Computed Effects of Side-Chain Substitutions in a Nanobody Against Shikimate Kinase

Target, shikimate kinase from Bacteroidales (possibly one domain of it): MKIFLVGYMLCGKSTIGRKLAKKLGYDFSDTDKMIENKYHLSVEKIFEQYGEQTFRILEKEILKEIKSLDNIVIATGGGLPCFGNNMNALKQMGRTIYLKMSPKSIIARHKISKRPRPLLKGKDDEQLLDFVTKSLEEREFFYQQADIIIRSESIDIAEIIAKI
Starting design, a nanobody of 118 residues: EVQLVESGGGLVQAGGSLRLSCAASGSISGSFSMRWYRQAPGKQRELVASILYNGNTRYVDSVKGRFTISRDNAENTLYLQMNSLKPEDTAVYYCWDLPASDYGRDYWGQGTQVTVSS

Residues were numbered sequentially along each chain shown, not by an antibody scheme. All structures and binding outcomes reported here were computed; none was measured.

The site on the kinase combined helical residues, among them Asp32, Val43, Glu44, Phe47, Glu52, Gln53, Glu138, Arg139 and Phe142, with loop residues such as Met9, Phe83, Arg117 and Lys123. It therefore offered acidic, basic and aromatic surfaces close together. In the starting model, CDR1 and CDR2 of the binder lay mainly against Gln53, Phe83, Glu138 and Phe142, while CDR3 reached Asp32, Phe47, Leu119, Arg117 and Lys123. This design was the first reference.

As a variant of the reference, the design carrying Tyr103Trp and Gly104Glu was predicted to be a weaker binder of the target. Binder Tyr103, in CDR3, had hydrogen-bonded to target Asp32 and packed against Val43, Glu44 and Phe47; neighboring Gly104 made only slight contact with Pro118 and Leu119. The variant's pose was not modelled reliably, so the cause remained open. The reference was retained.

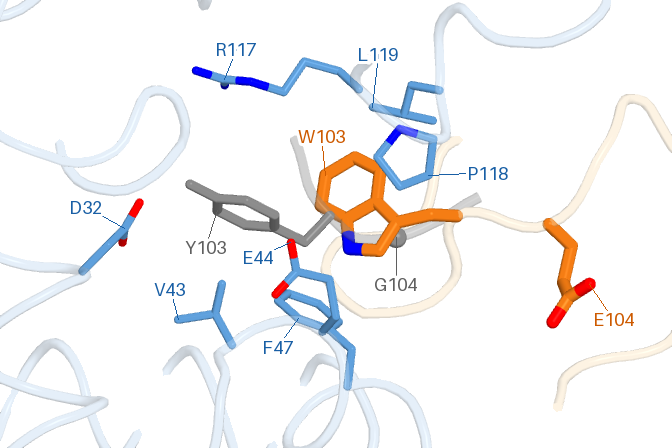
Tyr103Trp and Gly104Glu laid onto the reference pose, with old side chains gray, new ones orange, and target residues including Asp32, Phe47 and Leu119 blue. Throughout, dashed lines are the polar contacts of just the one model drawn; a bond that most other predictions lack is treated as absent in the text.

Engineered into the reference, the Phe32Tyr and Ser101Asp substitutions were predicted to loosen binding to the target. Binder Phe32, in CDR1, had packed among target Cys82, Phe83, Glu138, Arg139 and Phe142, and Ser101, in CDR3, against Phe47. The new contacts could not be assigned with confidence, and the two effects were not separated. The reference stood.

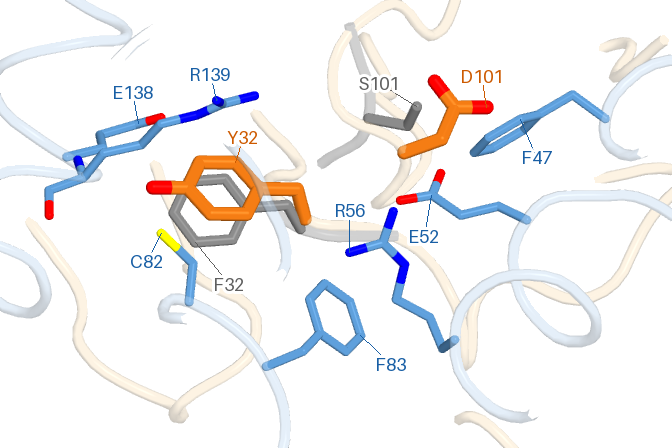
Phe32Tyr and Ser101Asp laid onto the reference pose, near target Phe47, Phe83, Glu138 and Arg139.

Asp102Glu was tried alone; binding to the target held about steady, per the model. Binder Asp102, in CDR3, had formed salt bridges with target Arg117 and Arg139 and packed against Met9. Glu102 kept the Arg117 salt bridge and the Met9 contact, and its backbone hydrogen-bonded to that of Leu119, but the Arg139 salt bridge was gone. Retention of the negative charge probably explains the similar result. The substitution was not carried forward.

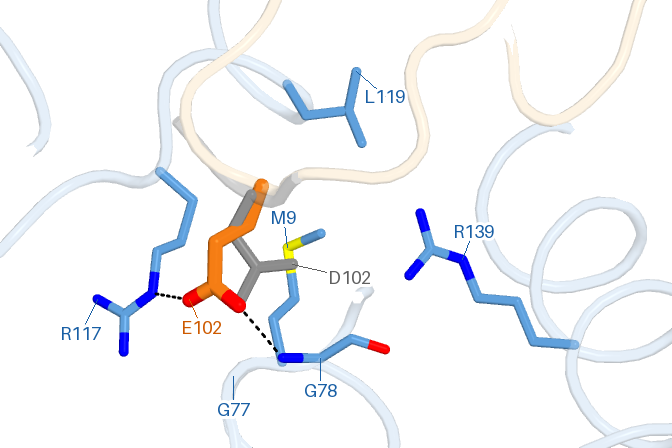
Asp102Glu, with target Met9, Arg117, Leu119 and Arg139 among the residues drawn.

The calculations indicated that Asn56Asp with Ser101Glu disfavored complex formation with the target. Binder Asn56, in CDR2, had only grazed target Phe141, whereas Ser101 had packed against Phe47. Neither new side chain was placed reliably. A charged group beside aromatic Phe47 may have been unfavorable, but the pairing leaves this unproven. The reference was unchanged.

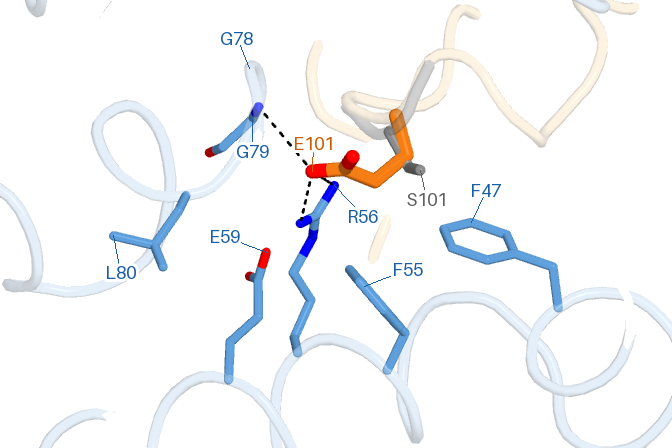
Ser101Glu, with target Phe47, Arg56 and Glu59 among the residues drawn.

As a variant of the reference, the Ala100Ser design was predicted to be a weaker binder of the target. The backbone of binder Ala100, in CDR3, had hydrogen-bonded to target Glu52 and Arg139, and its methyl group had packed against Phe83. The variant's contacts were not resolved with confidence. As the only substitution, it implicated this position directly; the added polarity beside Phe83 is one possible reason. Ala100 was kept.

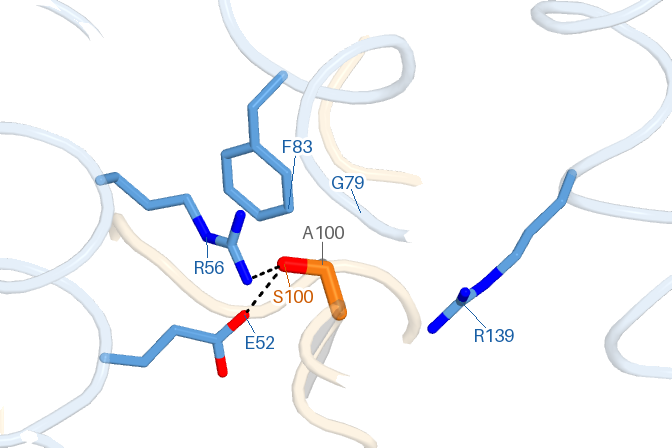
Ala100Ser, with target Glu52, Phe83 and Arg139 among the residues drawn.

Engineered into the reference, the Asp102Ser substitution was predicted to loosen binding to the target. It removed the negative charge that had paired with target Arg117 and Arg139, which probably accounts for the loss, although the variant's own pose was uncertain. Serine is polar but uncharged and cannot form a salt bridge. Asp102 remained in the reference.

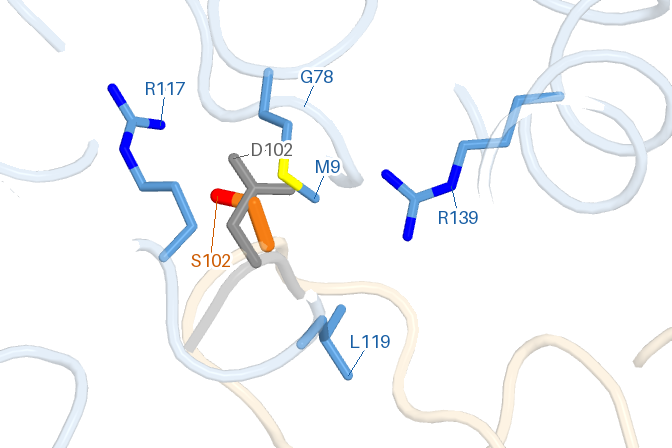
Asp102Ser, with target Met9, Arg117 and Arg139 among the residues drawn.

Gly104Val was tried alone; binding to the target rose, per the model, by a plain margin. Binder Gly104 had scarcely met target Pro118 and Leu119, whereas Val104 packed against Phe47. The backbone of Ala100 also gained a hydrogen bond to Arg56, while Ser27 and Ser29 lost theirs to Gln53. The new nonpolar contact probably outweighed those losses. This design became the reference.

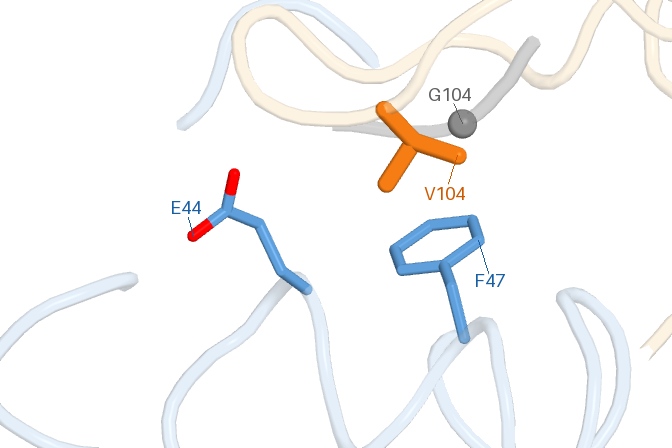
Gly104Val, with target Glu44 and Phe47.

The calculations indicated that Leu98Gly with Asp102Glu strongly favored complex formation with the target. Binder Leu98, in CDR3, had packed against target Leu119 and Phe131; Gly98 made no steady contact. Glu102 again held Arg117 and Met9. Elsewhere, Ser27 gained a hydrogen bond to the backbone of Glu48, and framework Leu47 packed against Lys134. Asp102Glu alone had been neutral in the earlier reference, so Leu98Gly may have contributed much of the gain, but it was never tested alone. The contacts do not settle the matter. Both substitutions were carried forward with Val104.

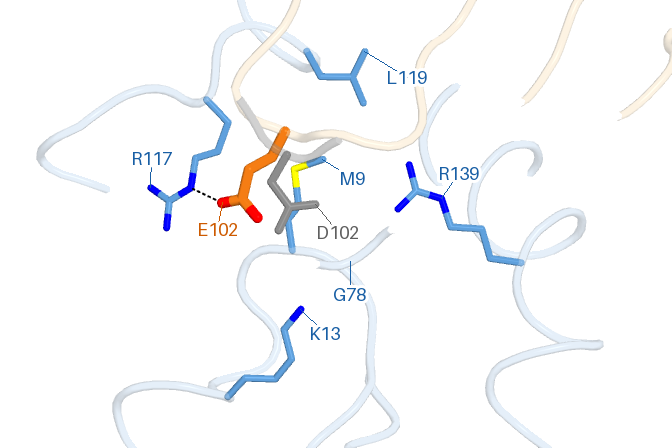
Asp102Glu in the design also carrying Leu98Gly, with target Met9, Arg117 and Leu119 among the residues drawn.

As a variant of the new reference, the design carrying Tyr103Leu and Asp106Gln was predicted to be a far weaker binder of the target. Binder Leu103 still packed against target Asp32 and Val43, as Tyr103 had. Gln106 hydrogen-bonded to Lys123 and to the backbone of Leu119, but, being neutral, it could not keep the salt bridge of Asp106 with Lys123. The Glu102 salt bridge to Arg117 also disappeared. Loss of charge pairing is a plausible cause, though the substitutions were not separated. Neither was kept.

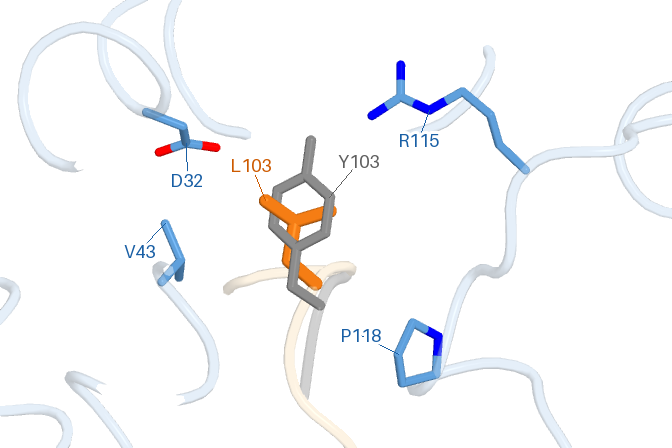
Tyr103Leu, with target Asp32, Val43, Arg115 and Pro118.

Engineered into the reference, the Asn54Asp and Arg105Phe substitutions were predicted to loosen binding to the target greatly. Binder Asn54, in CDR2, had touched target Phe142 only lightly, as had Arg105, in CDR3, with Pro118 and Leu119. No trustworthy variant pose was available, and these slight contacts do not explain so large a loss. The reference stayed in place.

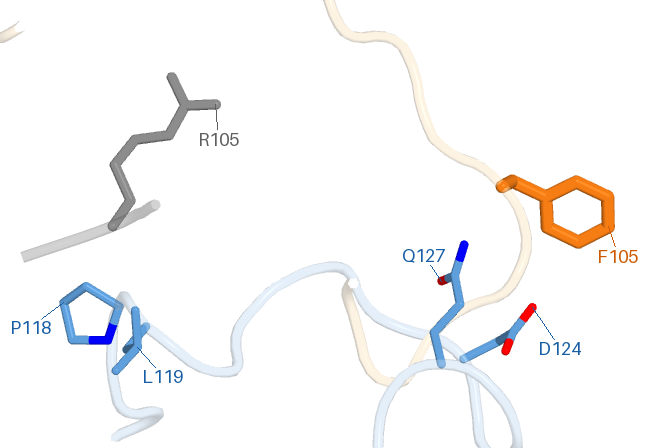
Arg105Phe laid onto the reference pose, with target Pro118, Leu119, Asp124 and Gln127.

Ala100Asp and Val104Glu were tried together; binding to the target dropped sharply, per the model. In the reference, the backbone of binder Ala100 hydrogen-bonded to target Glu52 and to the backbone of Gly79, its side chain packed against Phe83, and Val104 packed against Phe47. The variant's placement was unreliable. Two negative charges replacing nonpolar groups beside phenylalanines may have been costly, but the shares are unknown. Both original residues were retained.

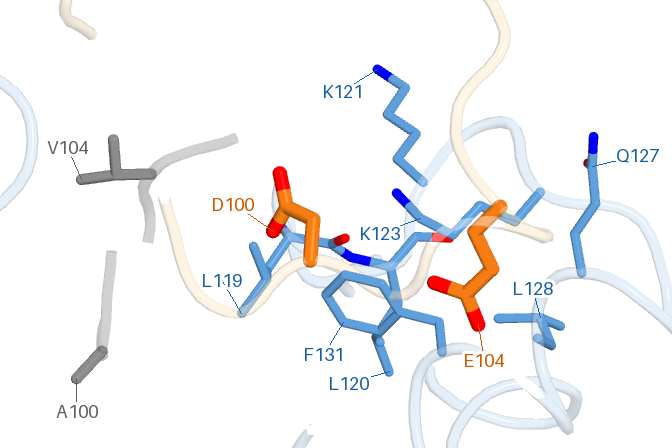
Ala100Asp and Val104Glu laid onto the reference pose, with target Leu119, Lys123 and Phe131 among the residues drawn.

The calculations indicated that Ser29Asn with Ser33Asn strongly disfavored complex formation with the target. In CDR1, the backbone hydrogen bond between binder Ser29 and target Gln53 was lost, and Asn29 only brushed Gly51 and Glu52. Asn33 preserved the hydrogen bond to Glu138, yet nearby Phe32 no longer packed against Glu138 or Phe142. The larger side chains may have disturbed the loop. Both serines stayed.

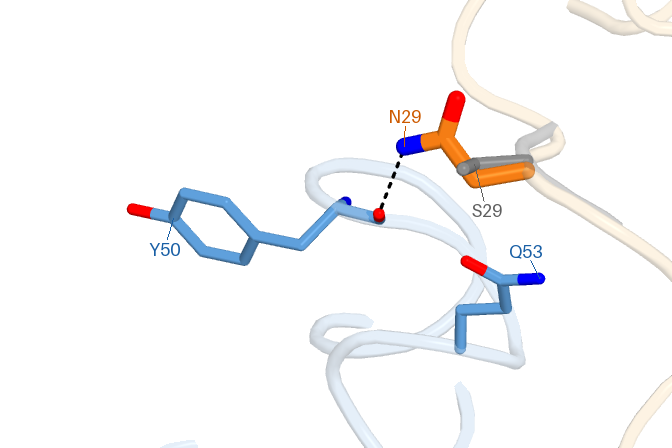
Ser29Asn, with target Tyr50 and Gln53.

As a variant of the reference, the Glu102Arg design was predicted to be a far weaker binder of the target. Binder Glu102 had formed a salt bridge with target Arg117. Although the new pose was uncertain, arginine reversed the charge and would be expected to repel Arg117, a likely reason for the loss. Glu102 was retained.

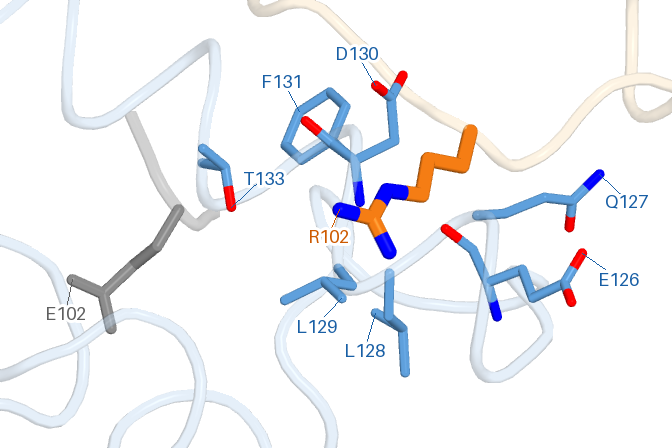
Glu102Arg laid onto the reference pose, with target Glu126, Asp130 and Phe131 among the residues drawn.

Engineered into the reference, the Gly30Gln and Ala100His substitutions were predicted to loosen binding to the target greatly. Binder Gln30 gained packing against target Gln53, and His100 packed against Gly79, Cys82 and Phe83 while keeping the backbone hydrogen bond to Glu52. However, the backbone bond from position 100 to Gly79 was lost, as were hydrogen bonds from Ser27 to Glu48 and from Phe32 to Glu52. Added bulk may have displaced the loops. The reference was unaltered.

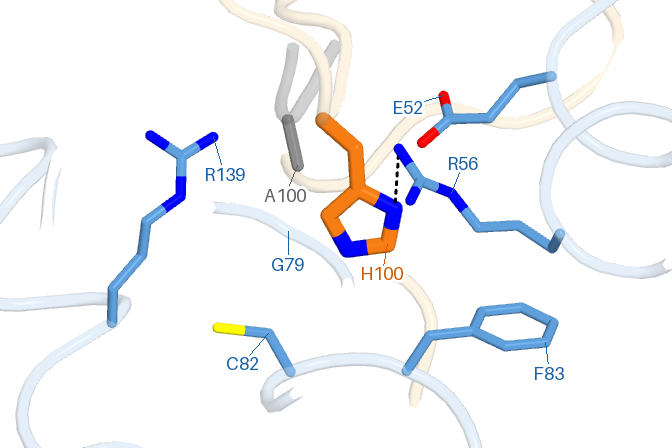
Ala100His, with target Glu52, Gly79, Cys82 and Phe83 among the residues drawn.

Ser29Thr and Asp106Ile were tried together; binding to the target dropped sharply, per the model. Binder Ser29 had made a backbone hydrogen bond with target Gln53, and Asp106 a salt bridge with Lys123. Isoleucine cannot replace that charge pairing, a probable contributor, but neither new residue was positioned reliably and the effects were not isolated. Ser29 and Asp106 remained.

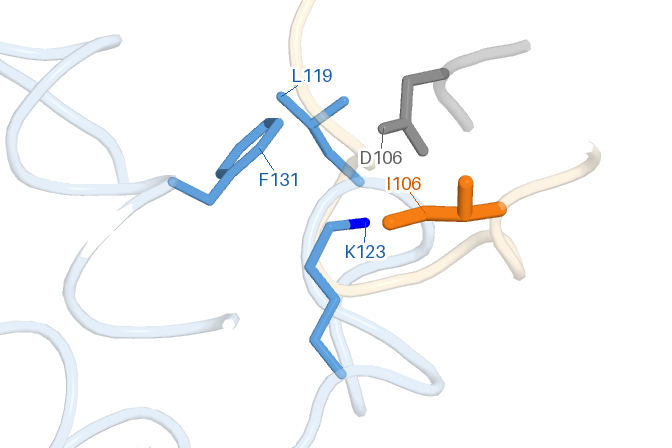
Asp106Ile laid onto the reference pose, with target Leu119, Lys123 and Phe131.

The calculations indicated that Leu52Asp disfavored complex formation with the target. Binder Leu52, in CDR2, had packed against target Glu138; Asp52 merely skimmed Phe142. Asn54 gained a hydrogen bond to the backbone of Cys82, but the backbone bond between Ala100 and Gly79 was lost. Placing a second negative charge near Glu138 was probably unfavorable. Leu52 was kept.

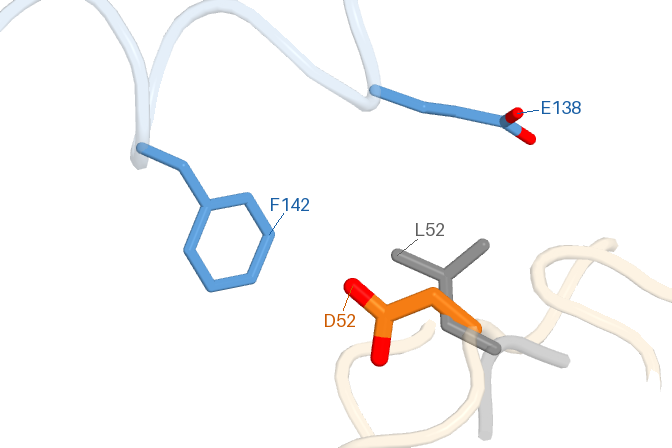
Leu52Asp, with target Glu138 and Phe142.

The best predicted design carried Leu98Gly, Asp102Glu and Gly104Val, and was computed to be a far stronger binder than the starting design, with moderate confidence in its interface: EVQLVESGGGLVQAGGSLRLSCAASGSISGSFSMRWYRQAPGKQRELVASILYNGNTRYVDSVKGRFTISRDNAENTLYLQMNSLKPEDTAVYYCWDGPASEYVRDYWGQGTQVTVSS

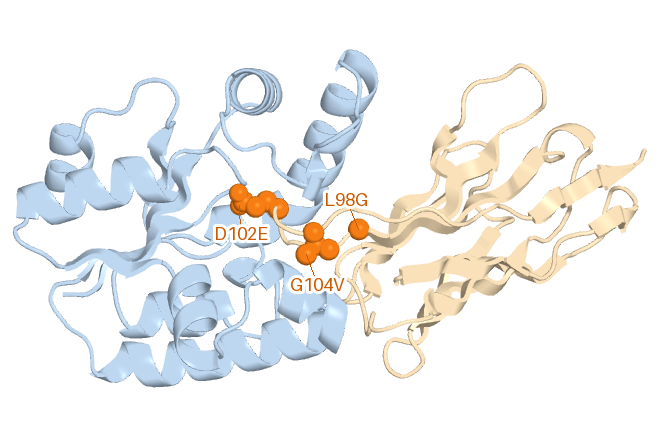
The whole final complex, with the target pale blue, the binder pale orange, and the side chains that differ from the starting design as orange spheres.

The predictions favor a binder that matches this site's charges and covers its aromatic residues. Position 102 needs a negative side chain facing target Arg117: aspartate and glutamate were similar when compared directly, while serine and arginine were each worse. Position 106 appears to favor aspartate opposite Lys123, though both replacements were tested with a partner. Position 104 favors a small nonpolar side chain against Phe47; glutamate there appeared only in weaker, paired designs. Position 100 favors alanine beside Phe83, since serine alone was worse, and aspartate and histidine fared badly in pairs. Position 52 favors leucine over aspartate near Glu138. Tyr103, Phe32, Ser101 and the CDR1 serines are best left alone, with less certainty because their substitutions were always paired. Glycine at 98 accompanied the largest gain, but its own contribution remains unproven. What the predictions advise against is lost or reversed charge opposite Arg117, and added negative charge near Glu138 or, more tentatively, beside Phe47 and Phe83.